Q: The target is a PPC domain-containing protein from Bdellovibrionota.

Target sequence: MMQVQKGEKGWSVRLDIDEPLFGSLEKIAFENNWKSGFIWGLGALKNCELGFYHLHQKTYDRKMFKDEAELLALTGNLAMLEGKPFFHLHAVLGGSDFKCFGGHLFMADVAVTCELFFSEQNIPASRVDNPIIGLKHLDFCGIK

Starting nanobody sequence: EVQLVESGGGLVQAGGSLRLSCVASGITDRILRMAWYRQPPGNERDWVATIEGSTKIYADSVKGRFTVSRDNAKNTLYLQMNSLEPEDTATYYCWDQMNQIWGQGTLVTVSS

Structure prediction before any mutation:
Amino acid sequence: MMQVQKGEKGWSVRLDIDEPLFGSLEKIAFENNWKSGFIWGLGALKNCELGFYHLHQKTYDRKMFKDEAELLALTGNLAMLEGKPFFHLHAVLGGSDFKCFGGHLFMADVAVTCELFFSEQNIPASRVDNPIIGLKHLDFCGIK
Amino acid sequence: EVQLVESGGGLVQAGGSLRLSCVASGITDRILRMAWYRQPPGNERDWVATIEGSTKIYADSVKGRFTVSRDNAKNTLYLQMNSLEPEDTATYYCWDQMNQIWGQGTLVTVSS
């Protein structure tokens, strides 16, 4: 069962084996009223779906990596997307051959443990359409 | 173009059950992160349950009473709601994380 602890400078999170990464983070964000901030951590993941964005086509190449991998670095942010908390995460993973791979993270389950830190940002942040790049960008203007 | 259509809402007495469906069209993906949210009258939209791959996670208020499931062959997300309480009254929406879209919602009213 996951553990969440608020500290003086942010939140410490431990996710346990087989827990879904995004679903767990979204539950924590909803329960603790997280609206914006930064997240990072490490651990081990499995069932990772990674993406690479092709700007010209405005589409992602996506690939599922089922096997367990070391989560060498997870970085990202939280902002509001149409009234819900939205985590934008990227990951660097290491395989059993010690080669690294990574990308935009769409989905993952915890393979062993996942240890994260969240730093709340006291500035409103949201995701809004940017038609030039075909993605929703982080925006700091006019959020209520 | 992806569209989500919820159905199965209605009026039910407390203690009753309903099964909601969310049919997705235009989706070609194999593994999706989809969720149910609800908006009680006069309140904000609250998270209910998420299916991520084959893994399911629930808000504490519905755990043990609600079950989310997905039929990938039919591109359909389900929410089985049991032991309904008046506090479950809301418009229920499905959310597709990959395409960042909402459905139009289906109203559930639980009478005492």

A: All structures and binding changes here are computed predictions, unconfirmed by measurement.

Q: The first candidate gives the binder threonine in place of Asp29, glutamine in place of Arg33, asparagine in place of Glu52 and leucine in place of Ile57. What happens?

A: It is expected to be a weaker binder than the start, which remains the reference, the best design so far. Originally, Arg33 forms a salt bridge with target Glu26, Glu52 hydrogen-bonds to the target's Gly23 backbone, and Ile57 lies along the same helix. The candidate cannot be placed reliably, so no single replacement takes the blame.

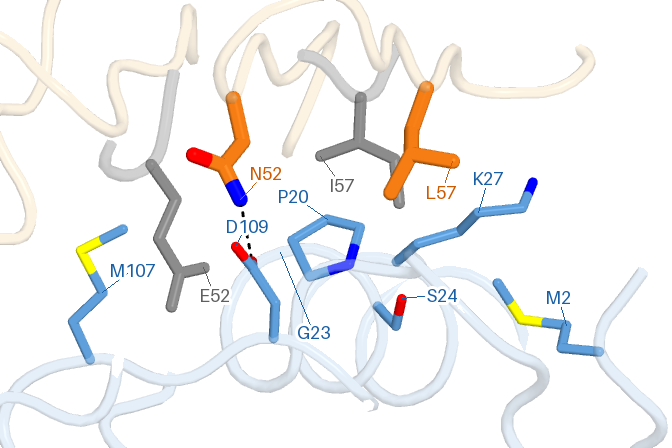
Asparagine in place of Glu52 and leucine in place of Ile57, old side chains gray and new orange, with target Pro20, Gly23 and Lys27 in blue. In every panel, a dashed line is a polar contact in that particular model; the description keeps to bonds found in a majority of the models.

Q: What about leucine in place of Ile31, leucine in place of Thr50, tryptophan in place of Glu52 and serine in place of Thr55?

A: A far weaker binder is expected. In the reference, CDR2 residues Glu52 and Thr55 rest on target Pro20, while Thr50 grazes the helix. Bulkier groups may crowd this patch, but there is no dependable bound model to check.

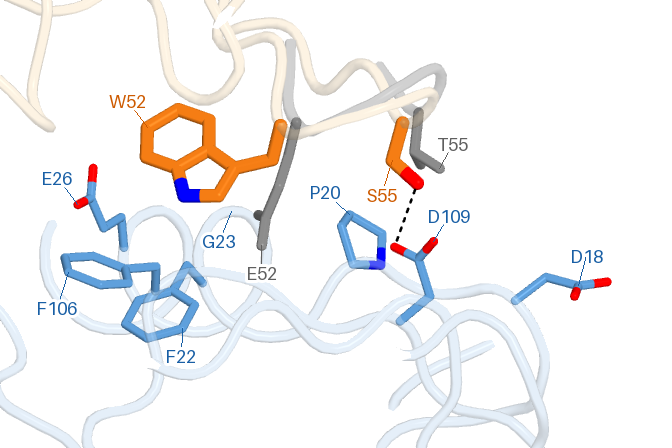
Tryptophan in place of Glu52 and serine in place of Thr55, with target Pro20, Phe22 and Gly23.

Q: And asparagine in place of Thr55 alone?

A: This is expected to be a stronger binder, and it becomes the reference. Asn55 keeps the contact with target Pro20 and adds a hydrogen bond to target Asp109, probably because its amide reaches farther than threonine's hydroxyl.

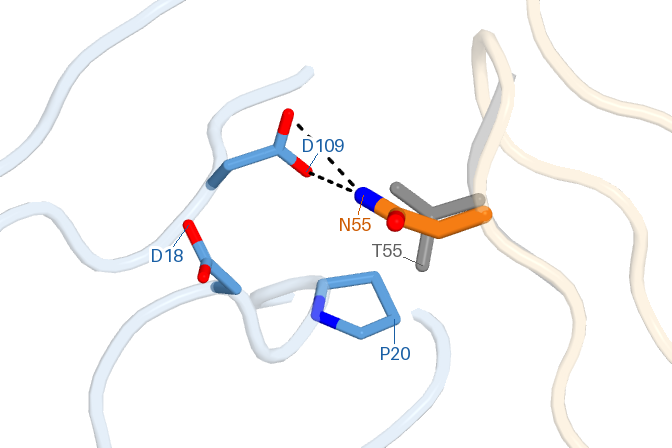
Asparagine in place of Thr55, with target Asp18, Pro20 and Asp109.

Q: Still in CDR2, how does valine in place of Ile57 fare?

A: Binding is expected to strengthen, so valine is kept. Like isoleucine it meets target Gly23 and Lys27, and it also touches Pro20. Binder Glu52 gains hydrogen bonds to the target backbone at Phe22 and Ala108, as does Asn55 at Asp18. The smaller side chain may let the loop settle closer.

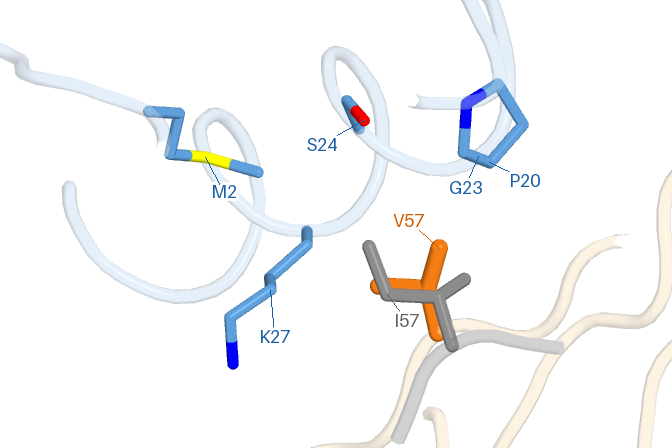
Valine in place of Ile57, with target Pro20, Gly23 and Lys27.

Q: In CDR1, what of leucine in place of Asp29 with valine in place of Arg33?

A: The pair is expected to make a stronger binder and is carried forward. Leu29 only brushes target Arg62, and Val33 target Phe106. Arginine's salt bridge to target Glu26 disappears, as do hydrogen bonds to Phe106 and Arg62. However, binder Tyr37 and Thr50 now hydrogen-bond to Glu26, and Trp47 leans against it. These neighbors may more than repay the loss, though neither replacement is isolated.

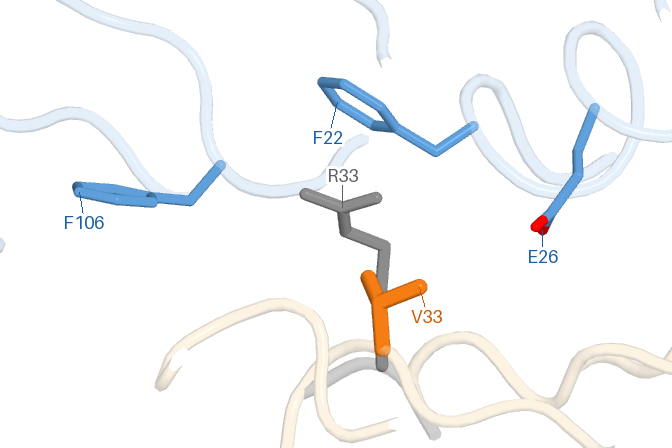
Valine in place of Arg33, with target Phe22, Glu26 and Phe106.

Q: What does tryptophan in place of Gly53 do in CDR2?

A: It is expected to be a much weaker binder. Glycine just skims target Met107, and the candidate has no convincing bound arrangement, suggesting too little room for an indole ring.

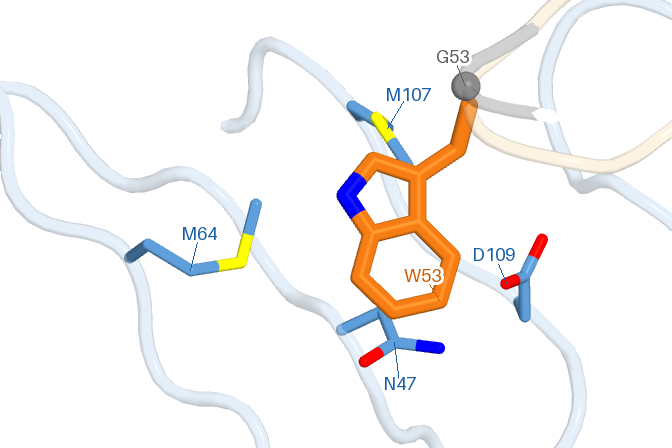
Tryptophan in place of Gly53, overlaid on the reference pose, with target Met64, Met107 and Asp109.

Q: Suppose the binder has proline in place of Arg30, tyrosine in place of Leu32, tyrosine in place of Gln97 and alanine in place of Met98?

A: That candidate is expected to be a stronger binder and becomes the reference. In CDR1, the Pro30 backbone hydrogen-bonds to target Arg62, and the broader Tyr32 adds target Met64 to its contacts with Glu49 and Met107. In CDR3, Tyr97 trades target Phe86 for packing and a hydrogen bond with Glu26, while Ala98 keeps target Phe106 but leaves Arg62. The credit belongs to the set.

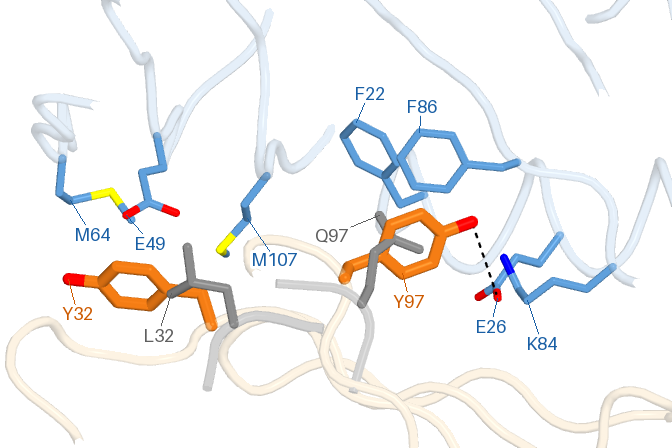
Tyrosine in place of both Gln97 and Leu32, with target Glu26, Glu49, Met64 and Met107.

Q: How about arginine in place of Pro30, aspartate in place of Glu52, glycine in place of Tyr58 and phenylalanine in place of Trp95?

A: Expected binding is far weaker, and no trustworthy complex emerges. The reference's Glu52 hydrogen-bonds to the target backbone at Leu21, Phe22, Gly23 and Ala108, which aspartate may be too short to reach. Trp95 covers target Leu81, Lys84 and Phe86, so its smaller substitute could also contribute.

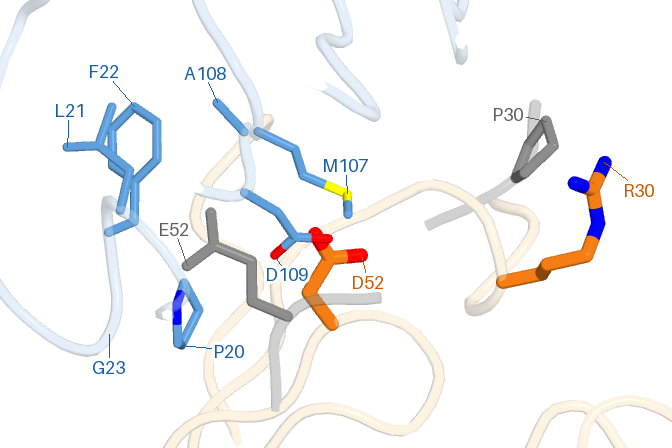
Aspartate in place of Glu52 and arginine in place of Pro30, overlaid on the reference pose, with target Leu21, Phe22, Gly23 and Ala108.

Q: And leucine in place of Ala98?

A: A weaker binder is expected, so alanine stays. Leucine retains target Phe106 and adds Arg62, so extra contact need not help. The contacts alone do not explain the decline.

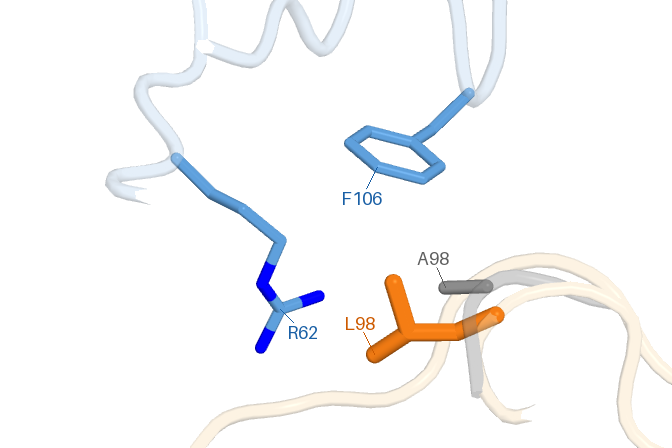
Leucine in place of Ala98, with target Arg62 and Phe106.

Q: What follows from leucine in place of Val57?

A: The candidate is expected to bind more weakly. Leucine touches target Ser24 instead of Lys27, and binder Glu52 loses its hydrogen bond to the target's Leu21 backbone. The longer side chain may nudge CDR2 out of position.

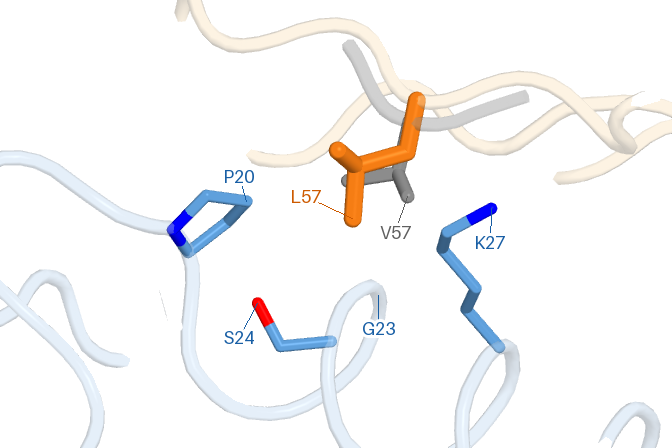
Leucine in place of Val57, with target Pro20, Gly23, Ser24 and Lys27.

Q: What about leucine in place of Pro30 with proline in place of Ala98?

A: Together they are expected to give a weaker binder. Leu30 preserves the backbone hydrogen bond to target Arg62, Pro98 touches both Arg62 and Phe106, and binder Trp102 gains packing against target Glu82. Nothing there clearly accounts for the result.

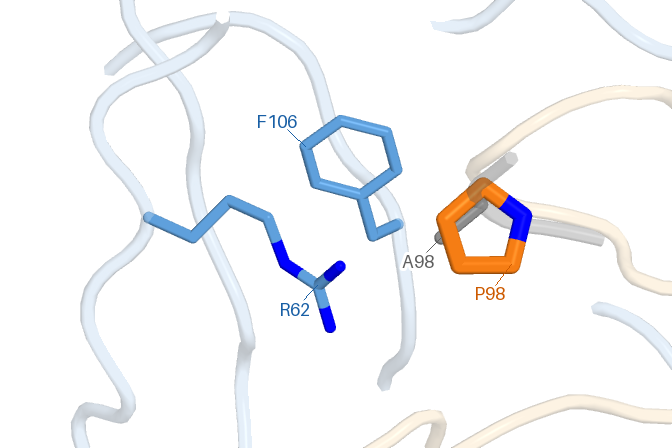
Proline in place of Ala98, with target Arg62 and Phe106.

Q: And phenylalanine in place of Leu29, leucine in place of Tyr32, alanine in place of Val57 and phenylalanine in place of Tyr97?

A: This is expected to be a far weaker binder, with its placement uncertain. It removes the Tyr97 hydroxyl, the likely partner of target Glu26, and shrinks the side chains meeting target Met64 and Lys27. Any of these could matter.

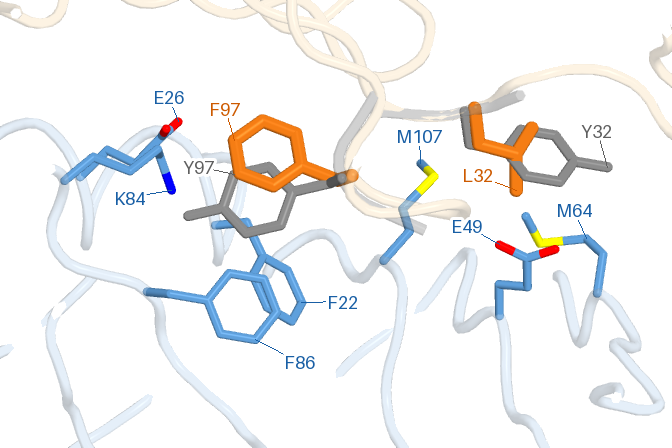
Phenylalanine in place of Tyr97 and leucine in place of Tyr32, overlaid on the reference pose, with target Glu26, Glu49 and Met64.

Q: How does tyrosine in place of Val57 compare?

A: Much weaker binding is expected. Valine nestles against target Pro20, Gly23 and Lys27, where an aromatic ring probably cannot fit, although no reliable model shows the new contacts.

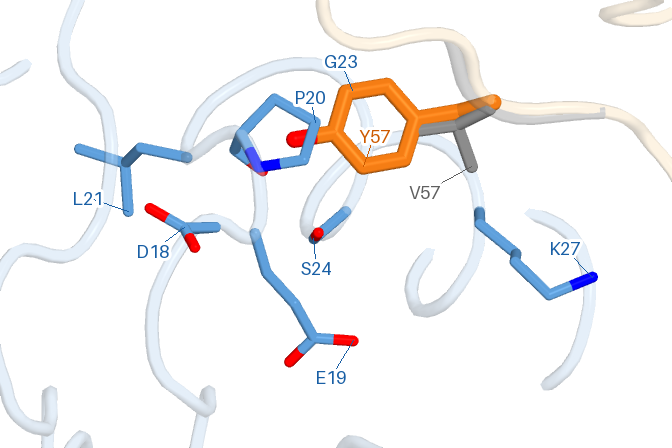
Tyrosine in place of Val57, overlaid on the reference pose, with target Pro20, Gly23 and Lys27.

Q: What about histidine in place of Tyr97?

A: It is expected to be a comparable binder, and the reference keeps tyrosine. Histidine gives up target Glu26 but sits against Phe22, Phe86 and Phe106, while binder Trp102 gains packing against target Glu82. Aromatic contact may offset the lost hydrogen bond.

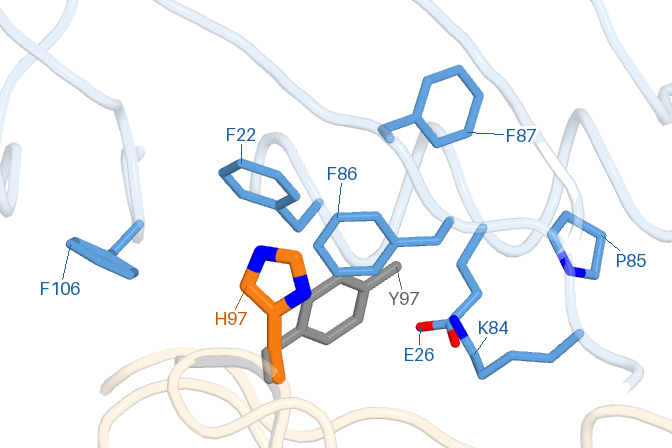
Histidine in place of Tyr97, with target Phe22, Glu26, Phe86 and Phe106.

Q: What comes of threonine in place of Leu29, tryptophan in place of Pro30, tyrosine in place of Glu52 and glycine in place of Tyr97?

A: The expectation is a far weaker binder, without a credible docked structure. Both the carboxylate that holds the target backbone and the ring that meets target Glu26 are gone, and the CDR1 changes beside target Arg62 may add to the cost.

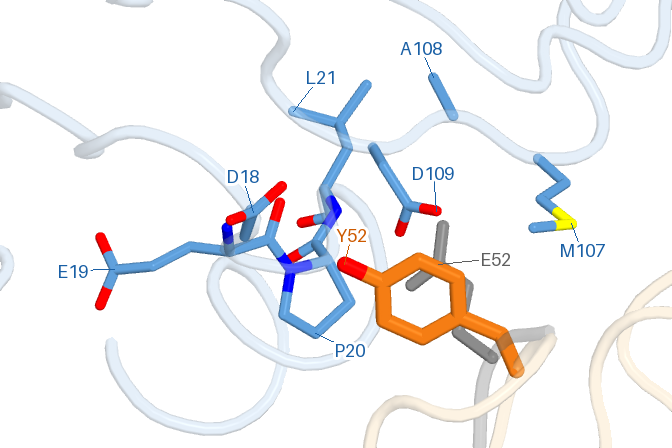
Tyrosine in place of Glu52, overlaid on the reference pose, with target Pro20, Leu21 and Ala108.

Q: And proline in place of Glu52 with valine in place of Tyr97?

A: This too is expected to bind far more weakly. Proline cannot reproduce glutamate's hydrogen bonds to the target backbone, nor valine tyrosine's bond to target Glu26. With the complex unresolved, their shares are unknown.

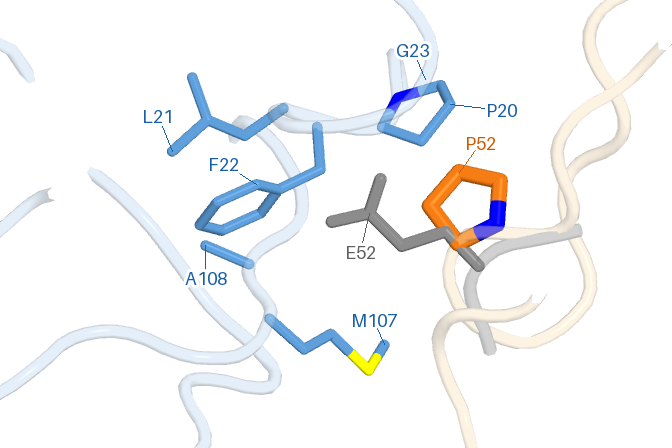
Proline in place of Glu52, overlaid on the reference pose, with target Leu21, Phe22, Gly23 and Ala108.

Q: What does asparagine in place of Gly53 give?

A: It is expected to be a weaker binder, so glycine stays. Asparagine contacts target Met107 more fully, but binder Glu52 loses its bond to the target's Leu21 backbone. As with tryptophan, a side chain here may disturb the loop's fit.

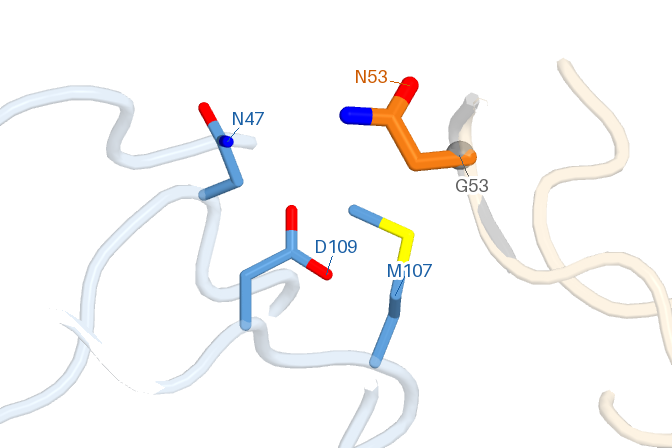
Asparagine in place of Gly53, with target Asn47, Met107 and Asp109.

Q: Which design is best overall?

A: The seventh candidate, expected to be a far stronger binder than the start. It carries Leu29, Pro30, Tyr32, Val33, Asn55, Val57, Tyr97 and Ala98, and its interface is modelled with confidence.

Final sequence: EVQLVESGGGLVQAGGSLRLSCVASGITLPIYVMAWYRQPPGNERDWVATIEGSNKVYADSVKGRFTVSRDNAKNTLYLQMNSLEPEDTATYYCWDYANQIWGQGTLVTVSS

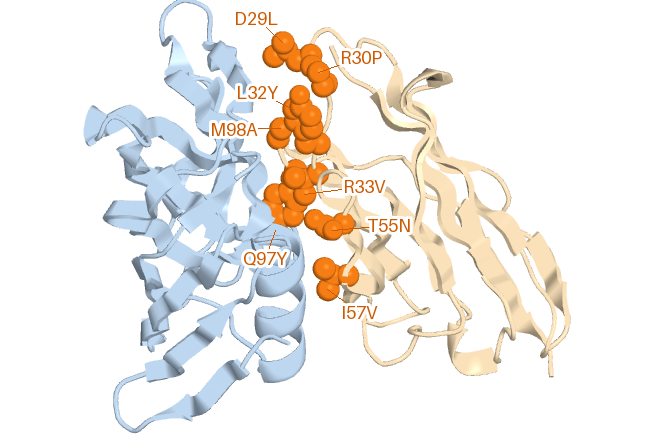
The whole final complex, target pale blue and binder pale orange, with side chains that differ from the start as orange spheres.

Q: What does this target want from a binder?

A: The predictions favor a close-fitting CDR2. Glu52 accepts hydrogen bonds from the backbone at the start of the target's helix, a natural site for a carboxylate. Every candidate lacking it fares worse, though each has other replacements too. Single replacements support glycine at 53, asparagine at 55 to reach target Asp109, and compact valine at 57.

Elsewhere, they favor neutral hydrogen-bond donors, binder Tyr37 and Thr50, around target Glu26, and tyrosine or histidine at 97. Binder Trp47 covers the helix, Tyr32 meets target Met64 and Met107, and Trp95 and Trp102 lie against target Lys84, though their individual worth is untested. They argue against disturbing Glu52 and against adding bulk at binder positions 53, 57 or 98, even where it brings new contacts.